The starting design is a 93-residue helical minibinder set against a DNA-binding protein from Pseudomonadota.

Target: MKTVLFEVASLEKVMERTKAALRAGKPDKYAHVSFDSAAHMARIMTPLRWGIVEAMTGAGPLGVRELARRLGRDVSAVHADCAALVTSGVIDRTPEGKYLFPFDHVKVQFDLHARAA

Starting design: MNVYELIKRSGFTMRVELKNIIENGPDDDEGPREVVRKIIEVFRNIDEDTDLEKLEEKLRELIKELEKYTEKDFKLLKELLEEFLEAIIKSRR

Structure prediction before any mutation:
């Protein structure tokens, strides 16, 4: 089972965690998709784009027409959303022109903290 | 320990953050964007068939390219690539 964790973490925090994993010689339990803020995550992951990611989870590579068929959505609209997700780095595009989300389980977990007084 | 999995997973984690750097940079500053794009591509293509010696060579080239840039984020990225390089060297010994 390939799990990815969608999270909120600063670039500095992500880099420090990555350095620690490299020094320990042990990969993290999950792959991560890290957004620098909850607002960043919400800007990239719209409700319709969550629908795309849900449909792609565990599905292997999908062409845009097949993905649109599974979603019951307009092909042009799905293509635009997939292009945005590729640009942001959430999903990949294969050399054959299909879209790929290489995970079969998605966790979303992050905390919001009060500002320091 | 599977060094390919370590490198692949660690590189994947940063991908959204790195692309955010590319999108938010000045439109007319292609140098830093090109280096970040090269980094993303290197980590996108890692699998068990990857020639680790060639990967070391590519990382050294990218580390050298990053020396041109003094901004905090690029210094951190250089340090991170140095950690990737060290991990690969360690795995071959």
């Amino acid at each position: 089972m390939k799990t990815v964790l969608f999270e909120v973490a600063s670039l500095e925090k992500v880099m420090e965690r990555t350095k620690a994993a490299l020094r320990a010689g042990k990969p993290d339990k999950y792959a991560h998709v890290s957004f620098d803020s909850a607002a960043h995550m919400a800007r990239i992951m719209t409700p319709l784009r969550w629908g795309i990611v849900e449909a792609m989870t565990g599905a292997g590579p999908l062409g845009v027409r097949e993905l649109a068929r599974r979603l019951g959505r307009d092909v042009s609209a799905v293509h635009a959303d997939c292009a945005a997700l590729v640009t942001s780095g959430v999903i990949d595009r294969t050399p054959e022109g299909k879209y790929l989300f290489p995970f079969d389980h998605v966790k979303v977990q992050f905390d919001l903290h009060a500002r320091a007084a | 320990m599977n060094v390919y999995e370590l490198i692949k997973r660690s590189g994947f984690t940063m991908r959204v953050e790195l692309k955010n750097i590319i999108e938010n940079g000045p439109d007319d500053d292609e140098g830093p964007r090109e280096v970040v794009r090269k980094i993303i591509e290197v980590f996108r293509n890692i699998d068990e068939d990857t020639d680790l010696e060639k990967l070391e060579e590519k990382l050294r080239e990218l580390i050298k390219e990053l020396e041109k840039y003094t901004e905090k984020d690029f210094k951190l990225l250089k340090e991170l690539l140095e950690e990737f390089l060290e991990a690969i060297i360690k795995s071959r010994r």

Every structure here is model-generated, and every effect on binding is a prediction from those models, not a measurement.

The binder makes contact through helices 1 and 4. Along helix 1, its Phe12, Thr13, Val16 and Glu17 lie against the target's strand from Ala31 to Phe35, while Arg9, Arg15, Lys19 and Asn20 make polar contacts nearby. Helix 4 covers the target helix running from Leu11 to Arg23, with hydrophobic side chains flanked by salt bridges. Each design below modifies the incumbent, the best design so far, and is compared with it.

## Design 1: L80F

For the L80F variant, we'd expect weaker binding than the incumbent's. Leu80, on binder helix 4, rests against the target's Thr18, and phenylalanine reaches Met15 as well. However, the binder's Phe84 loses Thr18 and its Val16 loses the target's Val90. The ring may be too bulky to fit without displacing other contacts. Leucine stays.

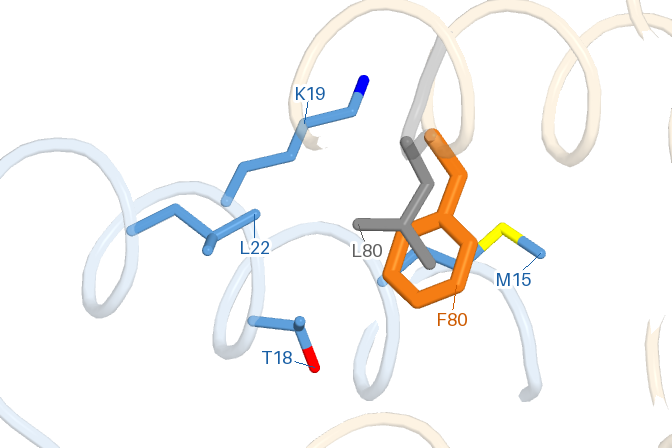
L80F near target Met15, Thr18, Lys19 and Leu22, with the old side chain gray, the new one orange and target residues blue. Only one of the repeated predictions is pictured each time, with dashes for its possible hydrogen bonds; only those that persist from model to model count as bonds in the text.

## Design 2: E17L

With E17L introduced, predicted affinity rises. Glu17, on binder helix 1, touches the target's Leu11 and Ser34 but holds a negative charge close to its Asp36. Leucine keeps those contacts and adds target Val14, Phe35 and Asp36, while the binder's Asn20 gains a hydrogen bond to target Arg43. Relief of repulsion and better hydrophobic packing probably both help. This design becomes the incumbent.

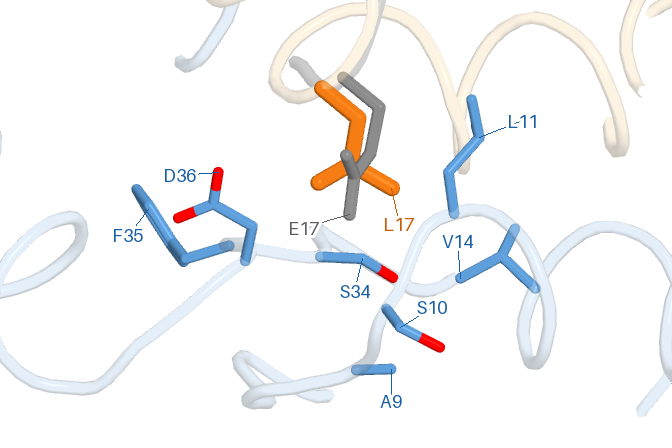
E17L among target Leu11, Val14, Ser34, Phe35 and Asp36.

## Design 3: V16P

The predicted outcome for V16P, relative to the incumbent, is a wash. Val16, on binder helix 1, meets the target's Phe35, Gly89 and Val90; proline instead lies along Val33, Ser34 and Phe35. Proline lacks the amide hydrogen needed for helical hydrogen bonding, but here new contacts may offset that cost, including a backbone hydrogen bond from binder Thr13 to target Ser34. Valine is retained.

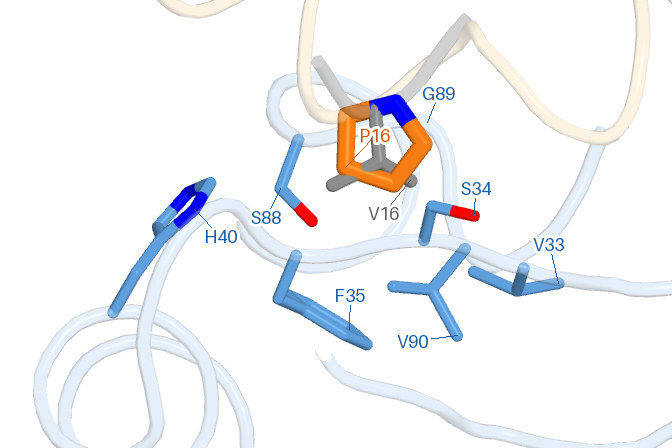
V16P with target Val33, Ser34, Phe35, Gly89 and Val90.

## Design 4: R15H

Following R15H, the modelled complex shows impaired binding. Arg15, on binder helix 1, forms a salt bridge with the target's Asp92 and a hydrogen bond to its Gly89 backbone. Histidine still touches Gly89 but makes neither bond, probably because it is shorter and mostly uncharged. The link from binder Asn20 to target Arg43 also disappears. Arginine stays.

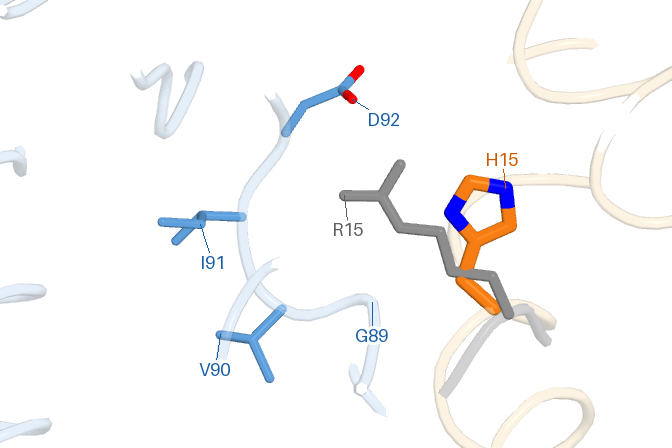
R15H beside target Gly89, Val90, Ile91 and Asp92.

## Design 5: E79H

We'd expect the E79H variant to bind on par with the incumbent. Glu79, on binder helix 4, pairs with the target's Lys19, whereas histidine finds no lasting partner. Exposed salt bridges often contribute little because water competes for both charges, and added packing elsewhere may cover the loss. The change is not kept.

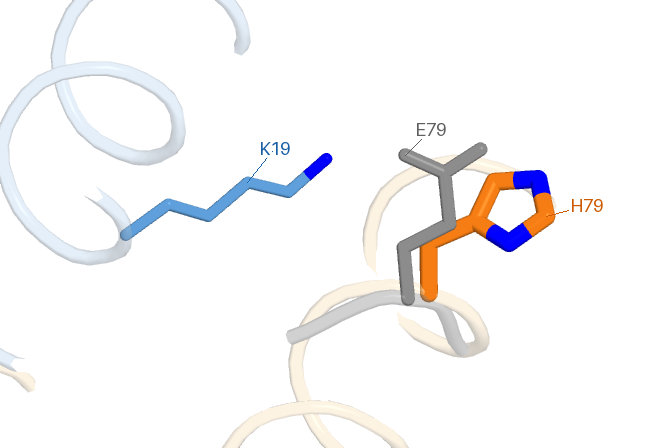
E79H next to target Lys19.

## Design 6: K38R

With K38R in place, computed affinity holds steady. Neither lysine nor arginine makes a stable target contact from this site on binder helix 2, and the charge is preserved. The incumbent stands.

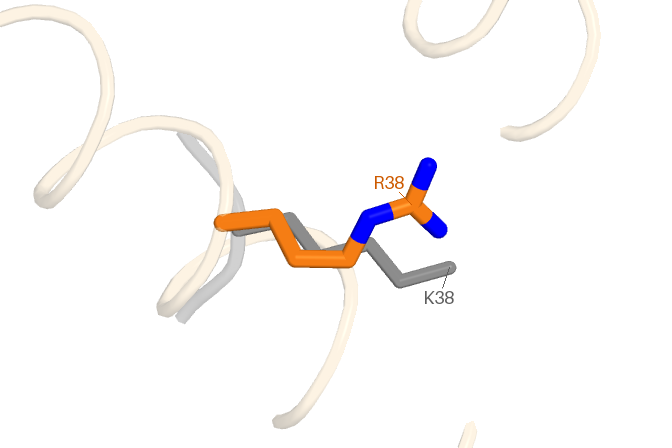
K38R, with no target residue near enough to be drawn.

## Design 7: A87R

Against the incumbent, A87R is predicted to be neither a gain nor a loss. Ala87, late in binder helix 4, only grazes the target's Leu22. Arginine hydrogen-bonds to the backbone of target Leu22 and Arg23, but binder helix 1 loses contacts with target His32 and Val14. These effects may cancel. Alanine remains.

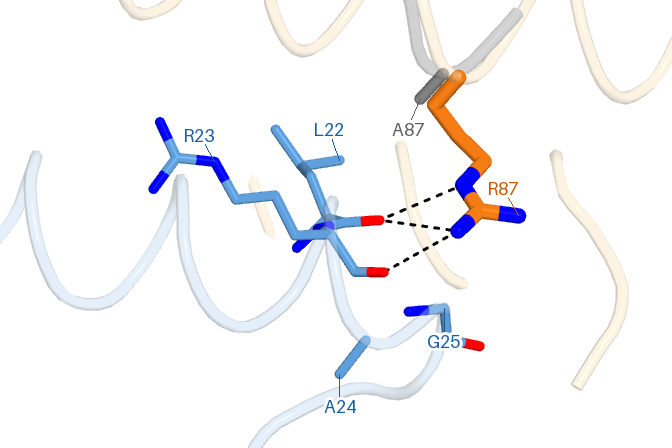
A87R near target Leu22, Arg23, Ala24 and Gly25.

## Design 8: K72Q

After K72Q, the complex shows essentially unchanged predicted binding. Lys72, on binder helix 4, forms a salt bridge with the target's Glu12, and neutral glutamine has no persistent contact. Like the charge pair at binder position 79, this one appears dispensable on its own. The change is not carried forward.

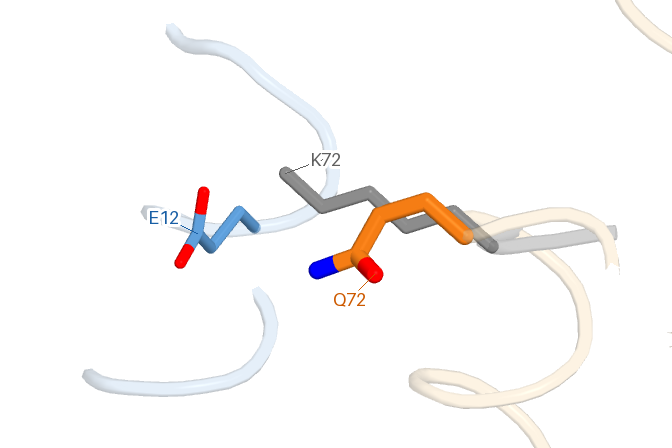
K72Q beside target Glu12.

## Design 9: L80I and E83T

For the variant with L80I and E83T, we'd expect binding much like the incumbent's. Both changes are on binder helix 4. Isoleucine keeps the target's Met15 and trades Thr18 for Leu11. Threonine keeps Glu83's contact with target Lys19 but gives up the salt bridge to Arg23. Added packing by the binder's Leu77 and Glu79 may compensate, though the two changes cannot be judged separately. Neither is kept.

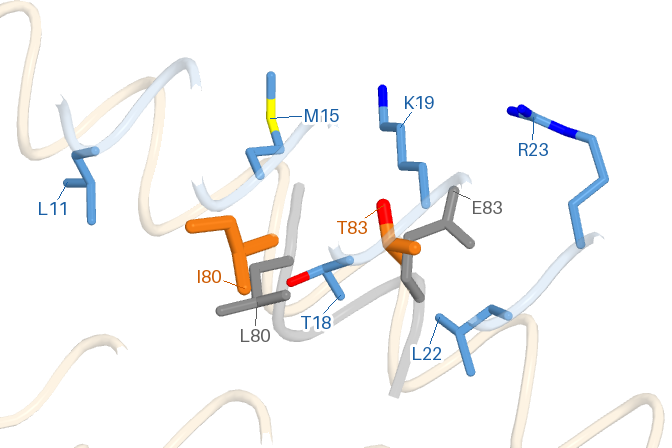
L80I and E83T against target Leu11, Met15, Thr18, Lys19 and Arg23.

## Design 10: T13L

Once T13L is introduced, predicted affinity falls. Threonine and leucine both touch the target's His32 from binder helix 1, so the larger side chain gains no partner. Meanwhile, binder Arg9 loses target Ala31, Phe12 loses target His32, and Lys19 loses a hydrogen bond to the target's Thr87 backbone. A purely hydrophobic group may be poorly suited to this polar stretch of strand. Threonine stays.

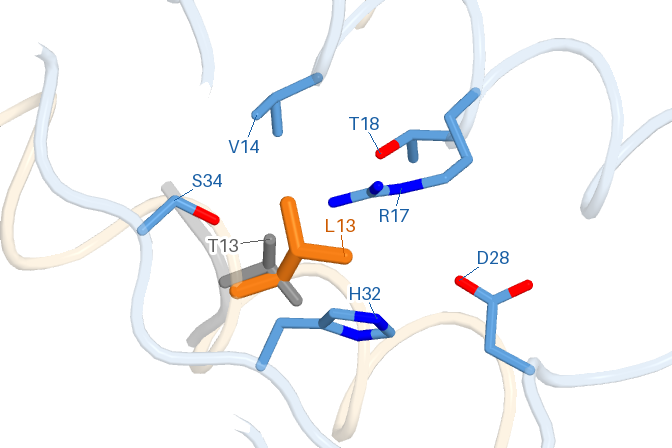
T13L near target Arg17, Thr18, His32 and Ser34.

## Design 11: A87L

Compared with the incumbent, the computed result for A87L is a draw. At this site on binder helix 4, leucine only brushes the target's Leu22, just as alanine does. Helix 1 sheds contacts with target His32 and Val14 at no evident cost. The extra bulk seems to find nothing to fill, and it is not kept.

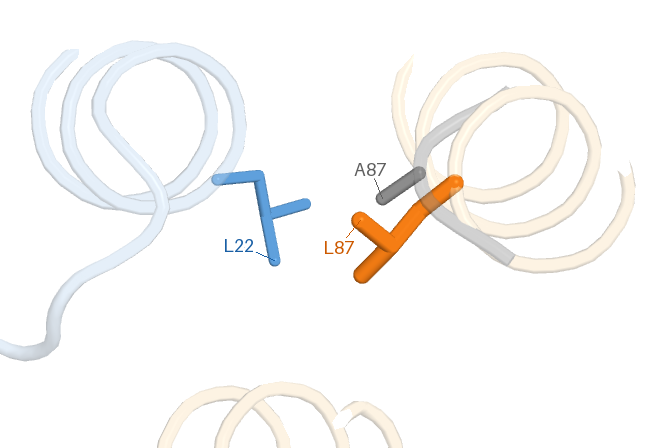
A87L beside target Leu22.

## Design 12: T13E and L80V

Following T13E and L80V, the complex shows greatly improved predicted binding. On binder helix 1, Thr13 simply touches the target's His32. Glutamate hydrogen-bonds to both the side chain and backbone of His32, contacts Ala31 and forms a salt bridge with target Arg17. A carboxylate plausibly suits these polar partners in a way leucine cannot.

On helix 4, Val80 keeps the target's Met15 and exchanges Thr18 for Lys19, while binder Glu83 gains packing against target Leu22 and Arg23. The smaller side chain may let the helices settle together, although binder Glu79 now approaches the like charge of target Glu16. Neither change is tested alone, so the gain belongs to the pair. Both enter the new incumbent.

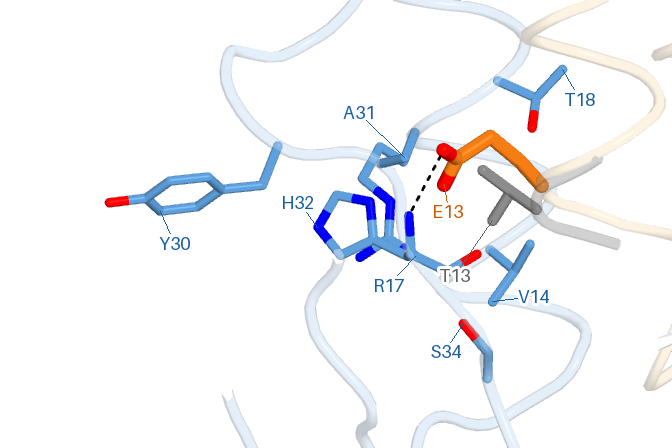
T13E with target Arg17, Ala31, His32 and Ser34.

## Design 13: V16P

With V16P made in this incumbent, we'd expect much weaker binding. Proline gives up valine's contacts with the target's Phe35, Gly89 and Val90 and only skims Leu11. The binder's Lys19 also loses its hydrogen bond to the target's Val86 backbone. In design 3 proline finds replacement contacts along the strand, and here it does not, which suggests that tolerance of a change depends on the surrounding sequence. Valine stays.

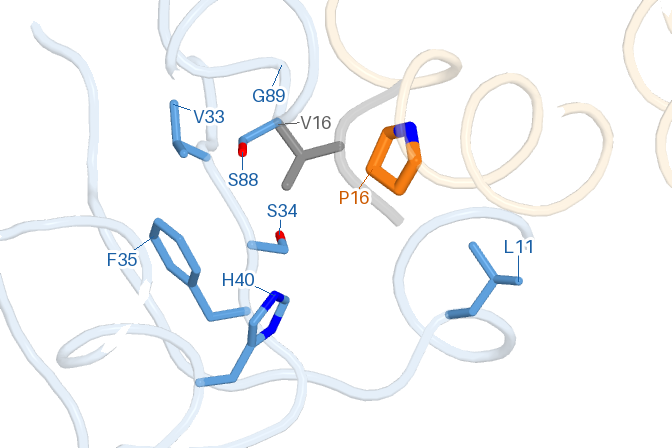
V16P with target Leu11, Val33, Phe35 and Gly89.

## Design 14: E23D

With E23D introduced, modelled affinity stays level. This change shortens an acidic side chain on binder helix 1, and neither version engages the target consistently. A new contact between binder Lys19 and target Thr87 brings no evident benefit. The incumbent stands.

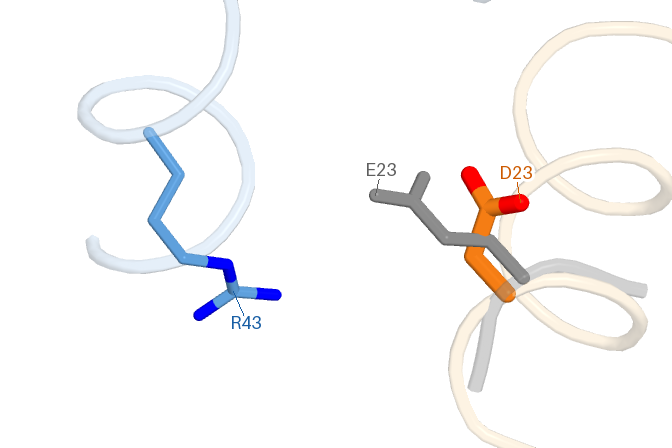
E23D near target Arg43.

## Design 15: S10L

The predicted outcome for S10L, relative to the incumbent, is a gain. Ser10, on binder helix 1, hardly reaches the target's Thr18 and Leu22. Leucine nestles against both and against Ala21, and binder Leu6 regains target Pro27. Filling this largely nonpolar space apparently outweighs the loss of the salt bridge between binder Glu13 and target Arg17. This design becomes the incumbent.

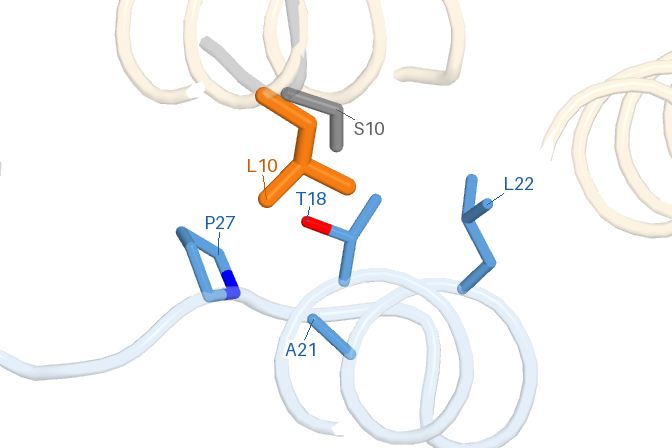
S10L against target Thr18, Ala21, Leu22 and Pro27.

## Design 16: E48D

Following E48D, the modelled complex shows severely impaired binding. Position 48 lies in a binder loop, where neither acid has a lasting target contact. Yet binder Arg15 loses target Gly89 and Val16 loses target Phe35, while new contacts form with target Val33 and His40. The contacts do not explain how this distant change has so large an effect. Glutamate stays.

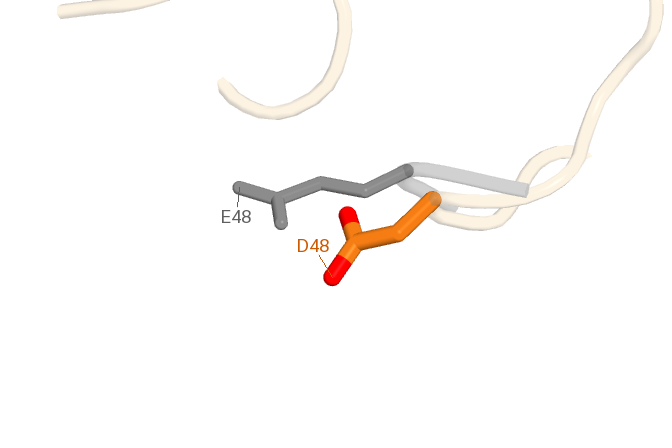
E48D, with no target residue within drawing range.

## The final design

The best design overall is design 15, carrying S10L, T13E, E17L and L80V. It is predicted to bind far better than the starting design, with a confidently modelled interface.

Final design: MNVYELIKRLGFEMRVLLKNIIENGPDDDEGPREVVRKIIEVFRNIDEDTDLEKLEEKLRELIKELEKYTEKDFKLLKEVLEEFLEAIIKSRR

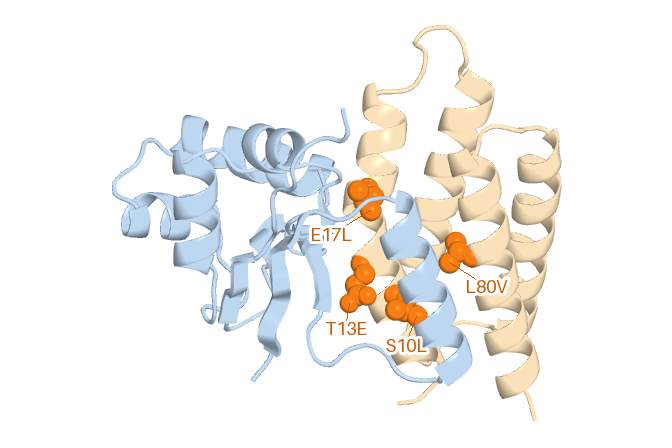
The whole final complex, with the target pale blue, the binder pale orange and side chains that differ from the start as orange spheres.

## What this target wants

The predictions favor a binder whose helix 1 carries the interface. They favor leucine at binder position 10, against target Thr18, Ala21 and Leu22, and at 17, against target Leu11, Val14 and Phe35. Valine suits binder position 16, beside target Phe35 and Val90, and arginine at 15 reaches target Asp92 and Gly89. Glutamate at binder position 13, hydrogen-bonded to target His32, is favored together with a compact valine at 80, against target Met15. On helix 4, the salt bridges from positions 72 and 79 each appear optional, and enlarging 87 offers no predicted gain.

The predictions argue against an acid at binder position 17, histidine at 15, leucine at 13 and phenylalanine at 80. They also disfavor proline at 16 once Glu13 and Val80 are present and, for reasons that remain unclear, aspartate at 48.